# Mutational analysis of a minibinder against a Bacillaceae MPN domain-containing protein

A methionine on a helix of the target, an MPN domain-containing protein from Bacillaceae, was the most distinctive residue of the site, offering both a flexible nonpolar side chain and an accessible backbone. Other hydrophobic residues lay beside it, bordered by loops bearing acidic groups. Every structure and every effect on binding described here was computed by prediction, and none was measured.

Target sequence: MFRELRVPLNPDAGAAAAVNQKFDFYNKNVVYINRSVLNEIINHCREDLPYEACGLLSGQHGRNEMMWKIRSTEKSPTSFAMDMKQVSAALSGMKKLSQTMTGMYHSHPSAAPLPSRDDIRNFHDPAAAYFIISFANRKTSVKCFKIIDHKAFQVKFEVIR

Starting sequence of the 63-residue minibinder: STDEERRRFFERMLVVNRDAKEQGRRDYLRAVRDGADNVEEKREALQRRADNYQATKDILKAM

Predicted starting complex, target first:
């Protein structure tokens, strides 16, 4: 069970109030993820060790109901890049199922489950749930974030059947 | 509205993947200049980034 923190990882005192108002707007609902989907994510990330793995999540109404495995083109234990052909195919598949992209994930084979500066810079979808799976210290841990105005906020998520 | 969201997503990824290719190009050229042991590794990384950038361009062109 993961504890939720609602403060930015590195808050700027001058901008924190405006970012917190946007956070409240985008985080009105609890993030949900199906147990089977969380298991698929962890299995994918484990299979790709020692490299970072990534993928997309889809569903409706803030529920992460389906995982779309995406090959990382970086082959790196400290970075990833989504194969854009597979991203395009995944987005087309979501449309055929009347689902929208509700989140994404990537793994940290050795780093803590916290987004890097590059992660924050590259992702600008404040409504999406951003999961990081860490295998640091021979333990599997999962944290979920929202990224709003170049700041990451850890959010609570609930695993559902 | 999902067509517009999808297009904006790929437009953002185009910038990300272009920057990754340019960084790969700089890394490769530096390795060549310095006679580094990892020149072939850098060339292969650049090629993967270039292919992914081109795929993003092709996807946007087809939309």
């Amino acid at each position: 069970m993961f504890r939720e923190l609602r403060v930015p990882l590195n808050p700027d005192a001058g901008a924190a109030a405006a970012v917190n108002q946007k956070f409240d707007f985008y985080n009105k609902n609890v993030v949900y993820i199906n147990r089977s989907v969380l298991n698929e994510i962890i299995n994918h990330c484990r299979e790709d060790l020692p490299y970072e793995a990534c993928g997309l999540l889809s569903g409706q109404h803030g529920r992460n109901e389906m995982m779309w495995k995406i090959r990382s083109t970086e082959k790196s234990p400290t970075s990833f890049a989504m194969d854009m052909k597979q991203v395009s195919a995944a987005l087309s598949g979501m449309k055929k199922l009347s689902q929208t992209m509700t989140g994404m994930y990537h793994s940290h084979p050795s780093a803590a489950p916290l987004p890097s500066r590059d992660d924050i810079r590259n992702f600008h979808d404040p409504a999406a749930a951003y999961f990081i799976i860490s295998f640091a210290n021979r333990k599997t841990s999962v944290k979920c974030f929202k990224i709003i105005d170049h700041k990451a906020f850890q959010v609570k998520f609930e695993v559902i059947r | 509205s999902t067509d517009e969201e999808r297009r904006r997503f790929f437009e953002r990824m185009l910038v990300v993947n272009r920057d990754a290719k340019e960084q790969g190009r700089r890394d490769y050229l530096r390795a060549v200049r310095d006679g580094a042991d990892n020149v072939e590794e850098k060339r292969e990384a650049l090629q993967r980034r270039a292919d992914n950038y081109q795929a993003t361009k092709d996807i946007l062109k087809a939309m």

The binder met this methionine, M84, with two helices. From helix 1, R6, F9, F10 and M13 covered a target patch that included M82, M84, V87, L91 and M101, while D3 paired with target K95. From helix 2, N52 and I59 rested against M84, and R48 and R49 engaged target T73 and E74. Each design was built on, and compared with, the best sequence to that point, termed the current lead.

## T56->L

With T56->L, predicted binding to the target dropped. The threonine on binder helix 2 had only grazed target M84, whereas leucine packed against it. Placing a nonpolar side chain against methionine is ordinarily reasonable, so the contacts did not explain the decline. The starting sequence remained the current lead.

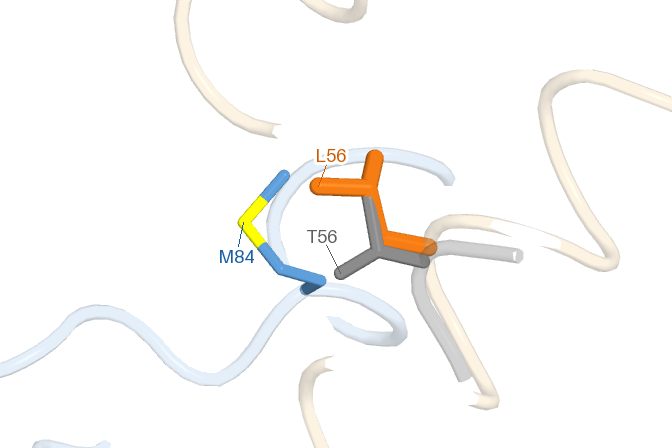
T56->L beside target M84, with the old side chain in gray, the new one in orange and the target in blue. Throughout, dashed lines are the polar contacts of just the one model drawn; the text goes by what most predictions agree on, which may be fewer bonds.

## E5->R

For E5->R, the direction of predicted binding was upward. The glutamate on helix 1 had made no lasting contact, but arginine formed a salt bridge with target D125 and a hydrogen bond to the backbone of target M101. Binder M13 also exchanged target M82 for F123. The gain probably came from replacing a negative charge near an acidic loop with a long, positive hydrogen-bond donor. This design became the current lead.

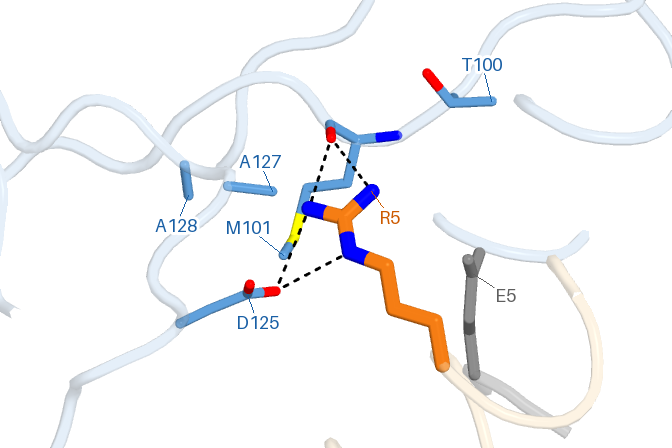
E5->R with target T100, M101, D125, A127 and A128.

## F10->L + A45->R

The pair F10->L + A45->R was predicted to help binding. Binder F10 had spanned target M84, V87, S88 and L91, of which leucine retained only L91. On helix 2, arginine replaced an unengaged alanine and formed a salt bridge with target E74, already the partner of binder R49. Elsewhere, binder F9 moved from target V87 to M82, T2 met target T100, and A55 left target K85.

The added charge pairing may have outweighed the lost packing, or leucine may have let its neighbours settle better; the two mutations were not separated. Both were carried forward with R5 in the current lead.

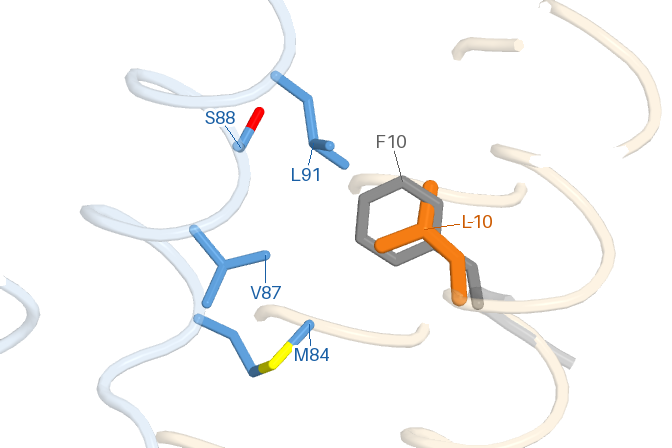
F10->L with target M84, V87, S88 and L91.

## K42->E

Modelled binding stayed level with K42->E. Neither side chain at this helix 2 position engaged the target consistently, which probably explained why a charge reversal was tolerated. Binder T2 lost its contact with target T100 at no evident cost. The mutation was not retained.

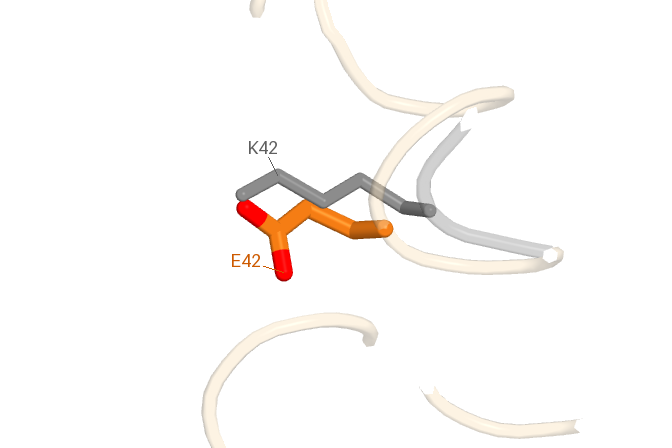
K42->E, with no target residue near enough to be drawn.

## R8->A + N38->D

The computed effect of R8->A + N38->D had no clear direction. Binder position 8 on helix 1 and position 38 in a loop lacked persistent target contacts both before and after mutation. Unlike R5, the arginine at position 8 appeared to contribute little to recognition. The current lead was unchanged.

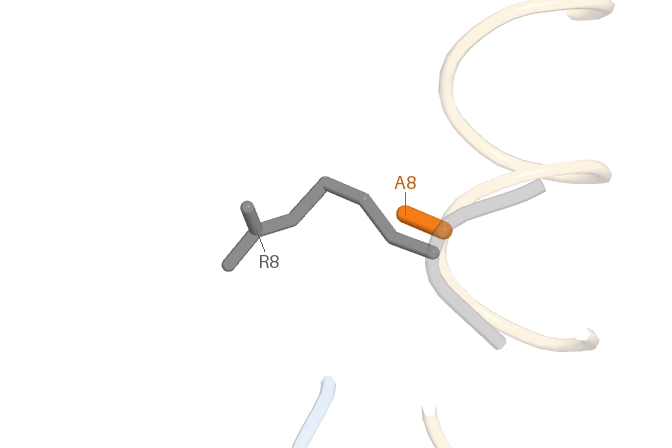
R8->A, with no target residue within drawing range.

## R49->Y

The mutation R49->Y was predicted to hurt binding. Tyrosine on helix 2 still donated a hydrogen bond to target E74, but the salt bridge made by arginine was gone. The result suggested that a neutral donor could not stand in for a positive charge here, even with binder R45 engaging the same glutamate. R49 was kept.

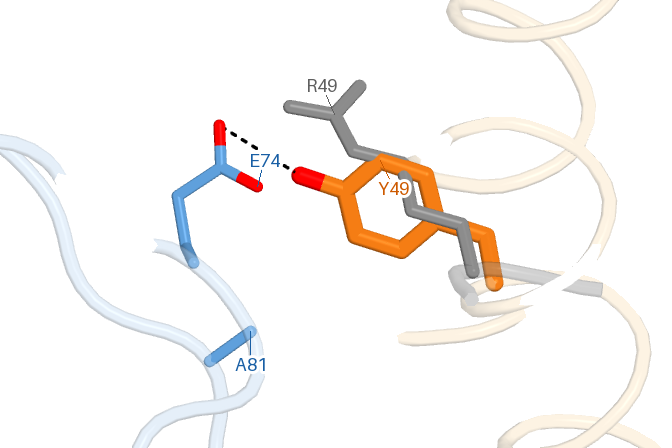
R49->Y with target E74 and A81.

## R12->S + R45->A

Given R12->S + R45->A, expected binding fell. In the current lead, R12 on helix 1 hydrogen-bonded to the backbone of target R121 and lay against H124; the much shorter serine kept only the H124 contact. Alanine at binder position 45 gave up the salt bridge to target E74. Binder D3, F9 and M13 also lost their respective contacts with target K95, M82 and F123. Either mutation could have been responsible, and neither was adopted.

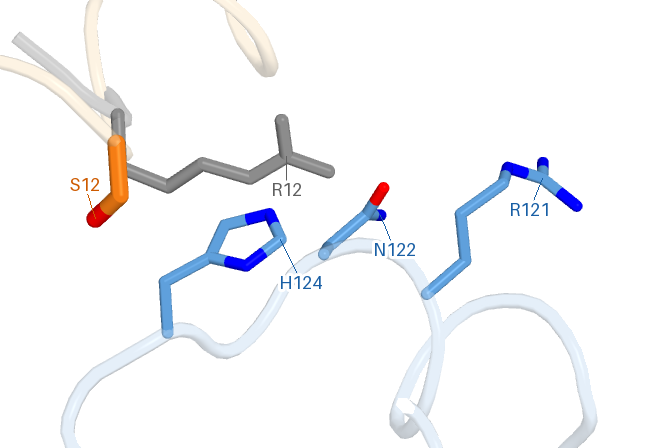
R12->S with target R121, N122 and H124.

## L10->D + V16->P

For L10->D + V16->P, predicted binding moved steeply downward. Aspartate abandoned the contact that binder L10 had made with target L91, while proline still touched target N122 as valine had. The binder shifted on the target, bringing F9 against M84 and R12 against M101 and D125. In doing so it lost the hydrogen bond from R5 to target M101, along with the contacts of T2 and D3.

A carboxylate is costly to bury beside a hydrophobic patch, and proline interrupts the backbone hydrogen bonding of a helix. Both were plausible causes, although their shares could not be assigned. The current lead stood.

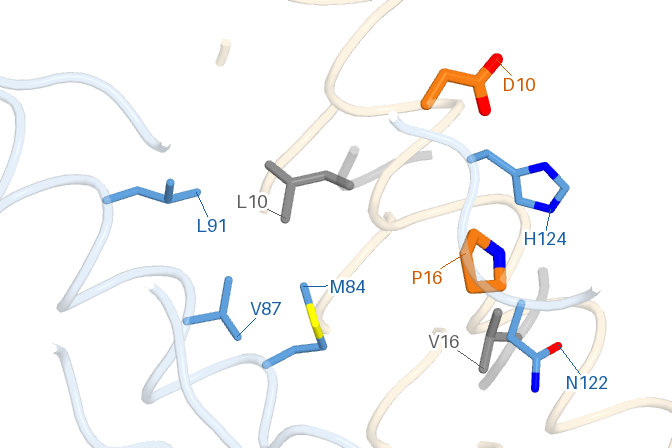
L10->D + V16->P with target M84, V87, L91, N122 and H124.

## I59->V

Shortening a helix 2 side chain through I59->V made little difference to modelled binding. Isoleucine had reached target M84 and S88, whereas valine reached only S88. Contact with the methionine from this position therefore seemed dispensable. With no gain from the change, I59 stayed.

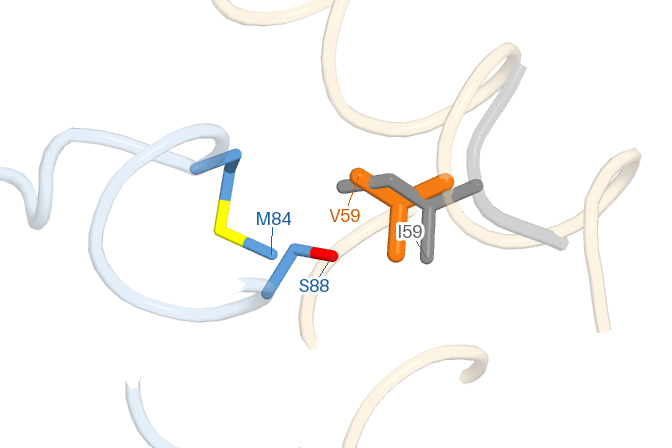
I59->V with target M84 and S88.

## T2->K + R12->Y

Predicted binding declined with T2->K + R12->Y. At the start of helix 1, lysine traded the packing of threonine against target T100 for a hydrogen bond to the backbone of S98. Tyrosine at binder position 12 stayed against target H124 but did not bond to the R121 backbone, and binder F9 and M13 lost target M82 and F123, respectively. The resemblance to the design containing S12 pointed toward the missing R121 bond, though a second mutation again prevented firm attribution. The pair was set aside.

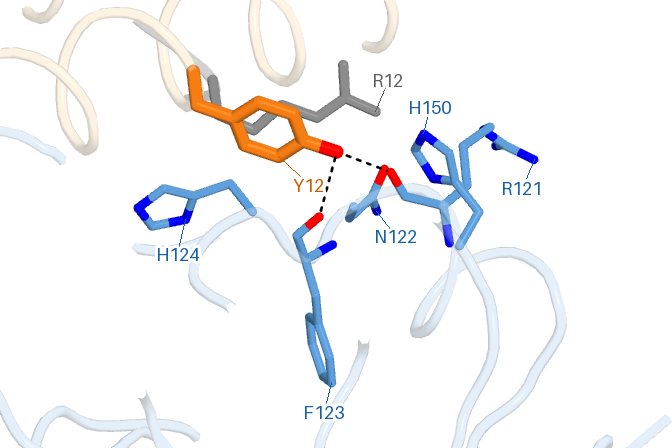
R12->Y with target R121, N122, F123, H124 and H150.

## R12->K

With R12->K alone, computed binding showed no appreciable movement either way. Lysine preserved the hydrogen bond to the backbone of target R121 and the contact with H124, and also leaned on N122. A long, positively charged donor thus appeared sufficient at this position. The current lead retained arginine.

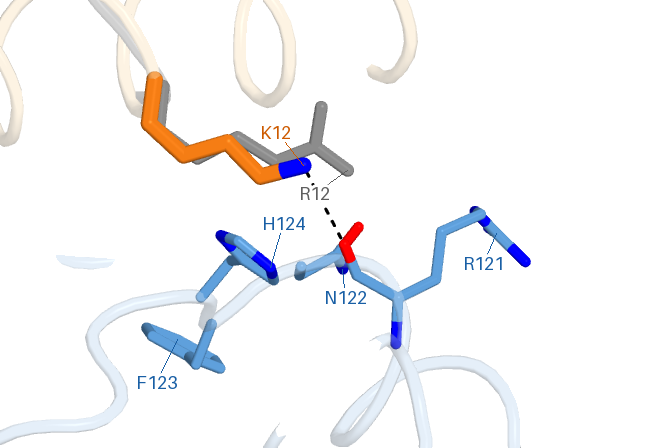
R12->K with target R121, N122, F123 and H124.

## N52->K + I59->T

The combination N52->K + I59->T severely harmed predicted binding, and the binder could no longer be placed reliably on the target. Binder N52 had hydrogen-bonded to the backbone of target M82 and M84 while nestling against the latter, and I59 had covered target M84 and S88.

An asparagine amide can both donate and accept hydrogen bonds, whereas the longer lysine side chain can only donate. Since valine had been tolerated at position 59, N52->K was the likelier cause, but the polarity of threonine might also have contributed. Neither mutation was kept.

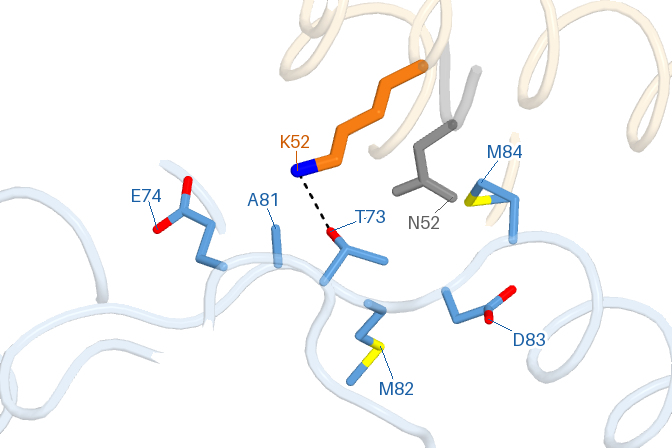
N52->K with target T73, E74, A81, M82, D83 and M84.

## N17->R

Binding was predicted to weaken with N17->R. The asparagine on helix 1 had only brushed target M84, while arginine lay against both A81 and M84. Binder A55 regained target K85, but T2, F9 and M13 lost target T100, M82 and F123, respectively. The larger side chain may have gained its local contacts at the expense of the fit along the rest of the helix. The current lead kept N17.

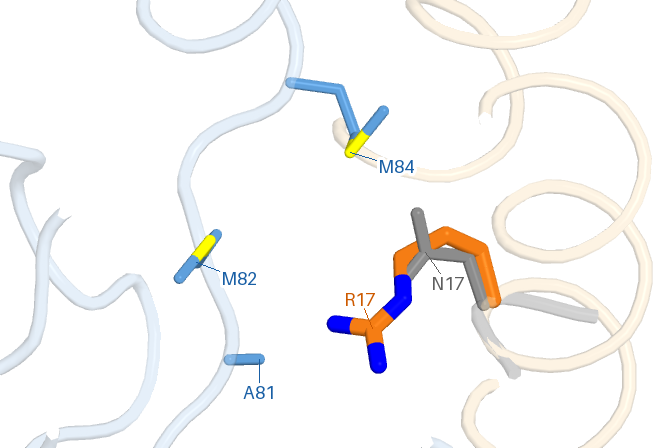
N17->R with target A81, M82 and M84.

## R5->F + R12->W

For R5->F + R12->W, the direction of modelled binding was sharply downward. Both aromatic residues on helix 1 found the target, F5 against M101 and D125, and W12 against H124 and D125. However, the salt bridge to target D125 and the hydrogen bonds to the M101 and R121 backbones disappeared, and binder F9 slid from target M82 to V87. Bulk was apparently a poor substitute for charge and hydrogen bonding at this polar edge, although the individual costs were unresolved. Both arginines were retained.

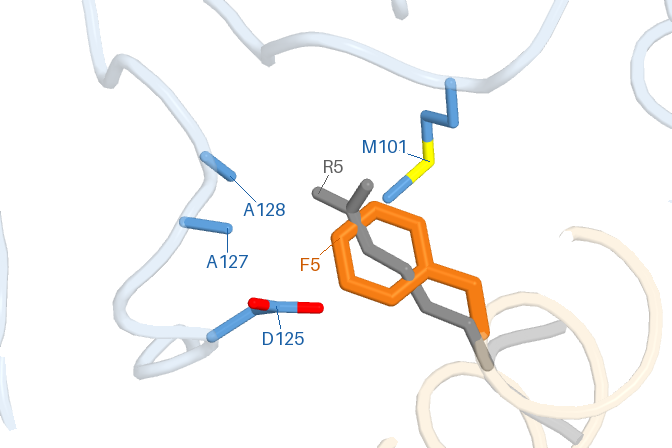
R5->F with target M101, D125, A127 and A128.

## N52->S

The single mutation N52->S impaired predicted binding. Serine only skimmed target T73 and M84, and the hydrogen bonds to the backbone of M82 and M84 were lost. Helix 1 also adjusted: binder R5 gained target T100, F9 exchanged target M82 for L56, and M13 left target F123. Serine was probably too short to replace the amide. Together with the design containing K52, this suggested a need for the particular length and geometry of asparagine, which was kept.

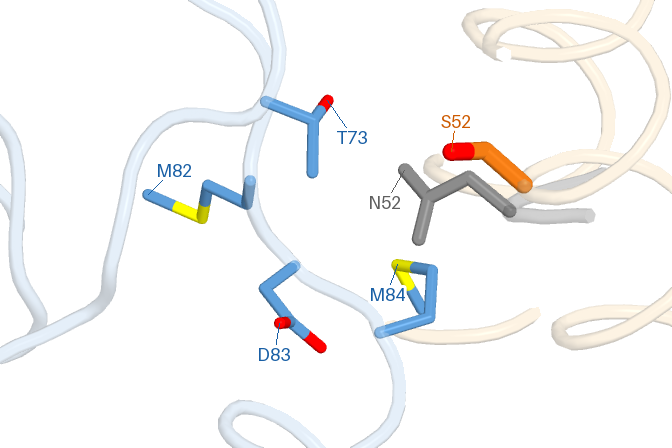
N52->S with target T73, M82, D83 and M84.

## F9->V

With F9->V, computed binding dropped. The phenylalanine on helix 1 had bridged target M82, L91 and M101, whereas valine touched M101 and the acidic D125. Binder R12 gained a hydrogen bond to the backbone of target H124, M13 moved from target F123 to V87, and T2 lost target T100. These adjustments apparently could not compensate for removing a large ring from the hydrophobic patch. F9 remained in the current lead.

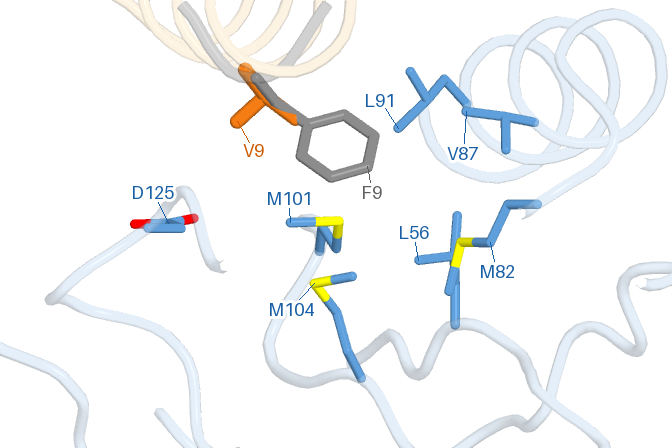
F9->V with target L56, M82, V87, L91, M101, M104 and D125.

## R6->K

The predicted effect of R6->K was essentially neutral. Arginine on helix 1 had lain along target L91 and K95; lysine kept only L91, and the salt bridge between binder D3 and target K95 also lapsed. The aliphatic stem of either residue seemed adequate to cover L91, and the K95 contacts appeared to matter little. The mutation was not carried forward.

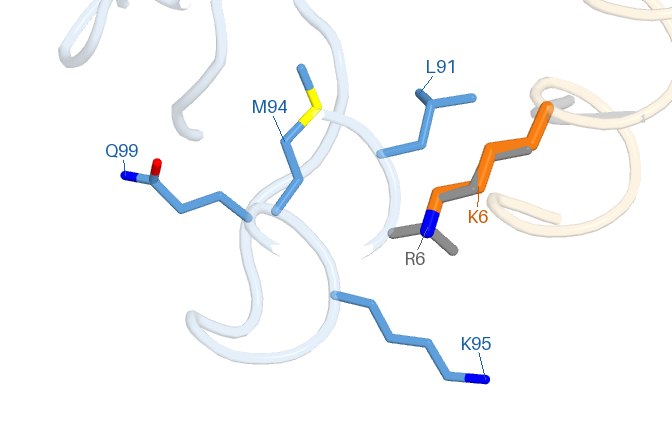
R6->K with target L91, M94, K95 and Q99.

## D3->E + R12->K

The pair D3->E + R12->K left expected binding about where it was. Glutamate at binder position 3 made only glancing contact with target K95 in place of the salt bridge. K12 again bonded to the backbone of target R121, this time resting on N122 without H124, and binder F9 gained target V87. The outcome was consistent with the R121 bond mattering more than the K95 pairing. The current lead was retained.

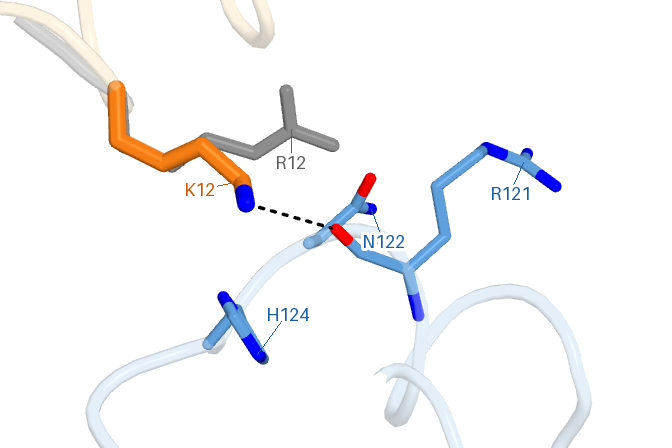
R12->K with target R121, N122 and H124.

## The resulting binder and the preferences of the target

The best design carried E5->R + F10->L + A45->R. Its predicted binding was far better than that of the starting sequence, and its interface was modelled with confidence.

Final sequence: STDERRRRFLERMLVVNRDAKEQGRRDYLRAVRDGADNVEEKRERLQRRADNYQATKDILKAM

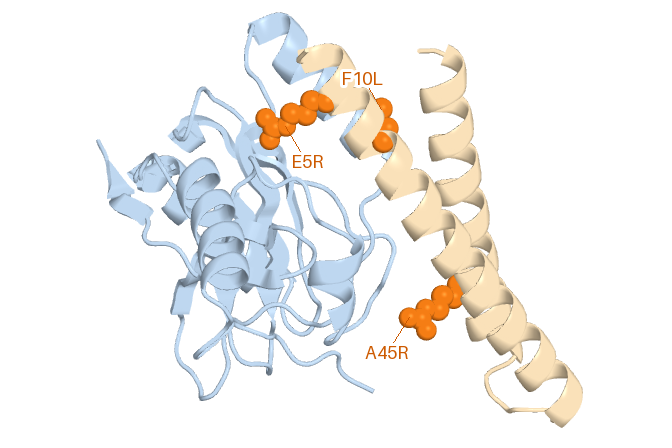
The final complex, with the target in pale blue, the binder in pale orange and the side chains changed by E5->R + F10->L + A45->R as orange spheres.

The predictions favored a hydrophobic centre flanked by well-placed polar groups. At the centre, they preferred phenylalanine to a small side chain at binder position 9, against target M82, L91 and M101, with nonpolar L10 and M13 alongside. Asparagine at position 52 supplied an amide matched to the backbone of target M82 and M84. On the flanks, they favored long, positive side chains: arginine at position 5 for target D125 and the M101 backbone, arginine or lysine at 12 for the target R121 backbone, and arginine at 49, and probably 45, for target E74. Binder positions 8, 38 and 42 tolerated the changes tried, and positions 3, 6 and 59 accepted conservative ones.

The same predictions argued against shrinking binder F9 or N52, replacing the interfacial arginines with neutral or aromatic residues, and enlarging N17 to arginine or T56 to leucine. They also strongly disfavored an acid facing the hydrophobic patch combined with a proline in helix 1. Additional packing alone did not reliably improve predicted binding; the designs that advanced both placed an arginine within reach of a target carboxylate.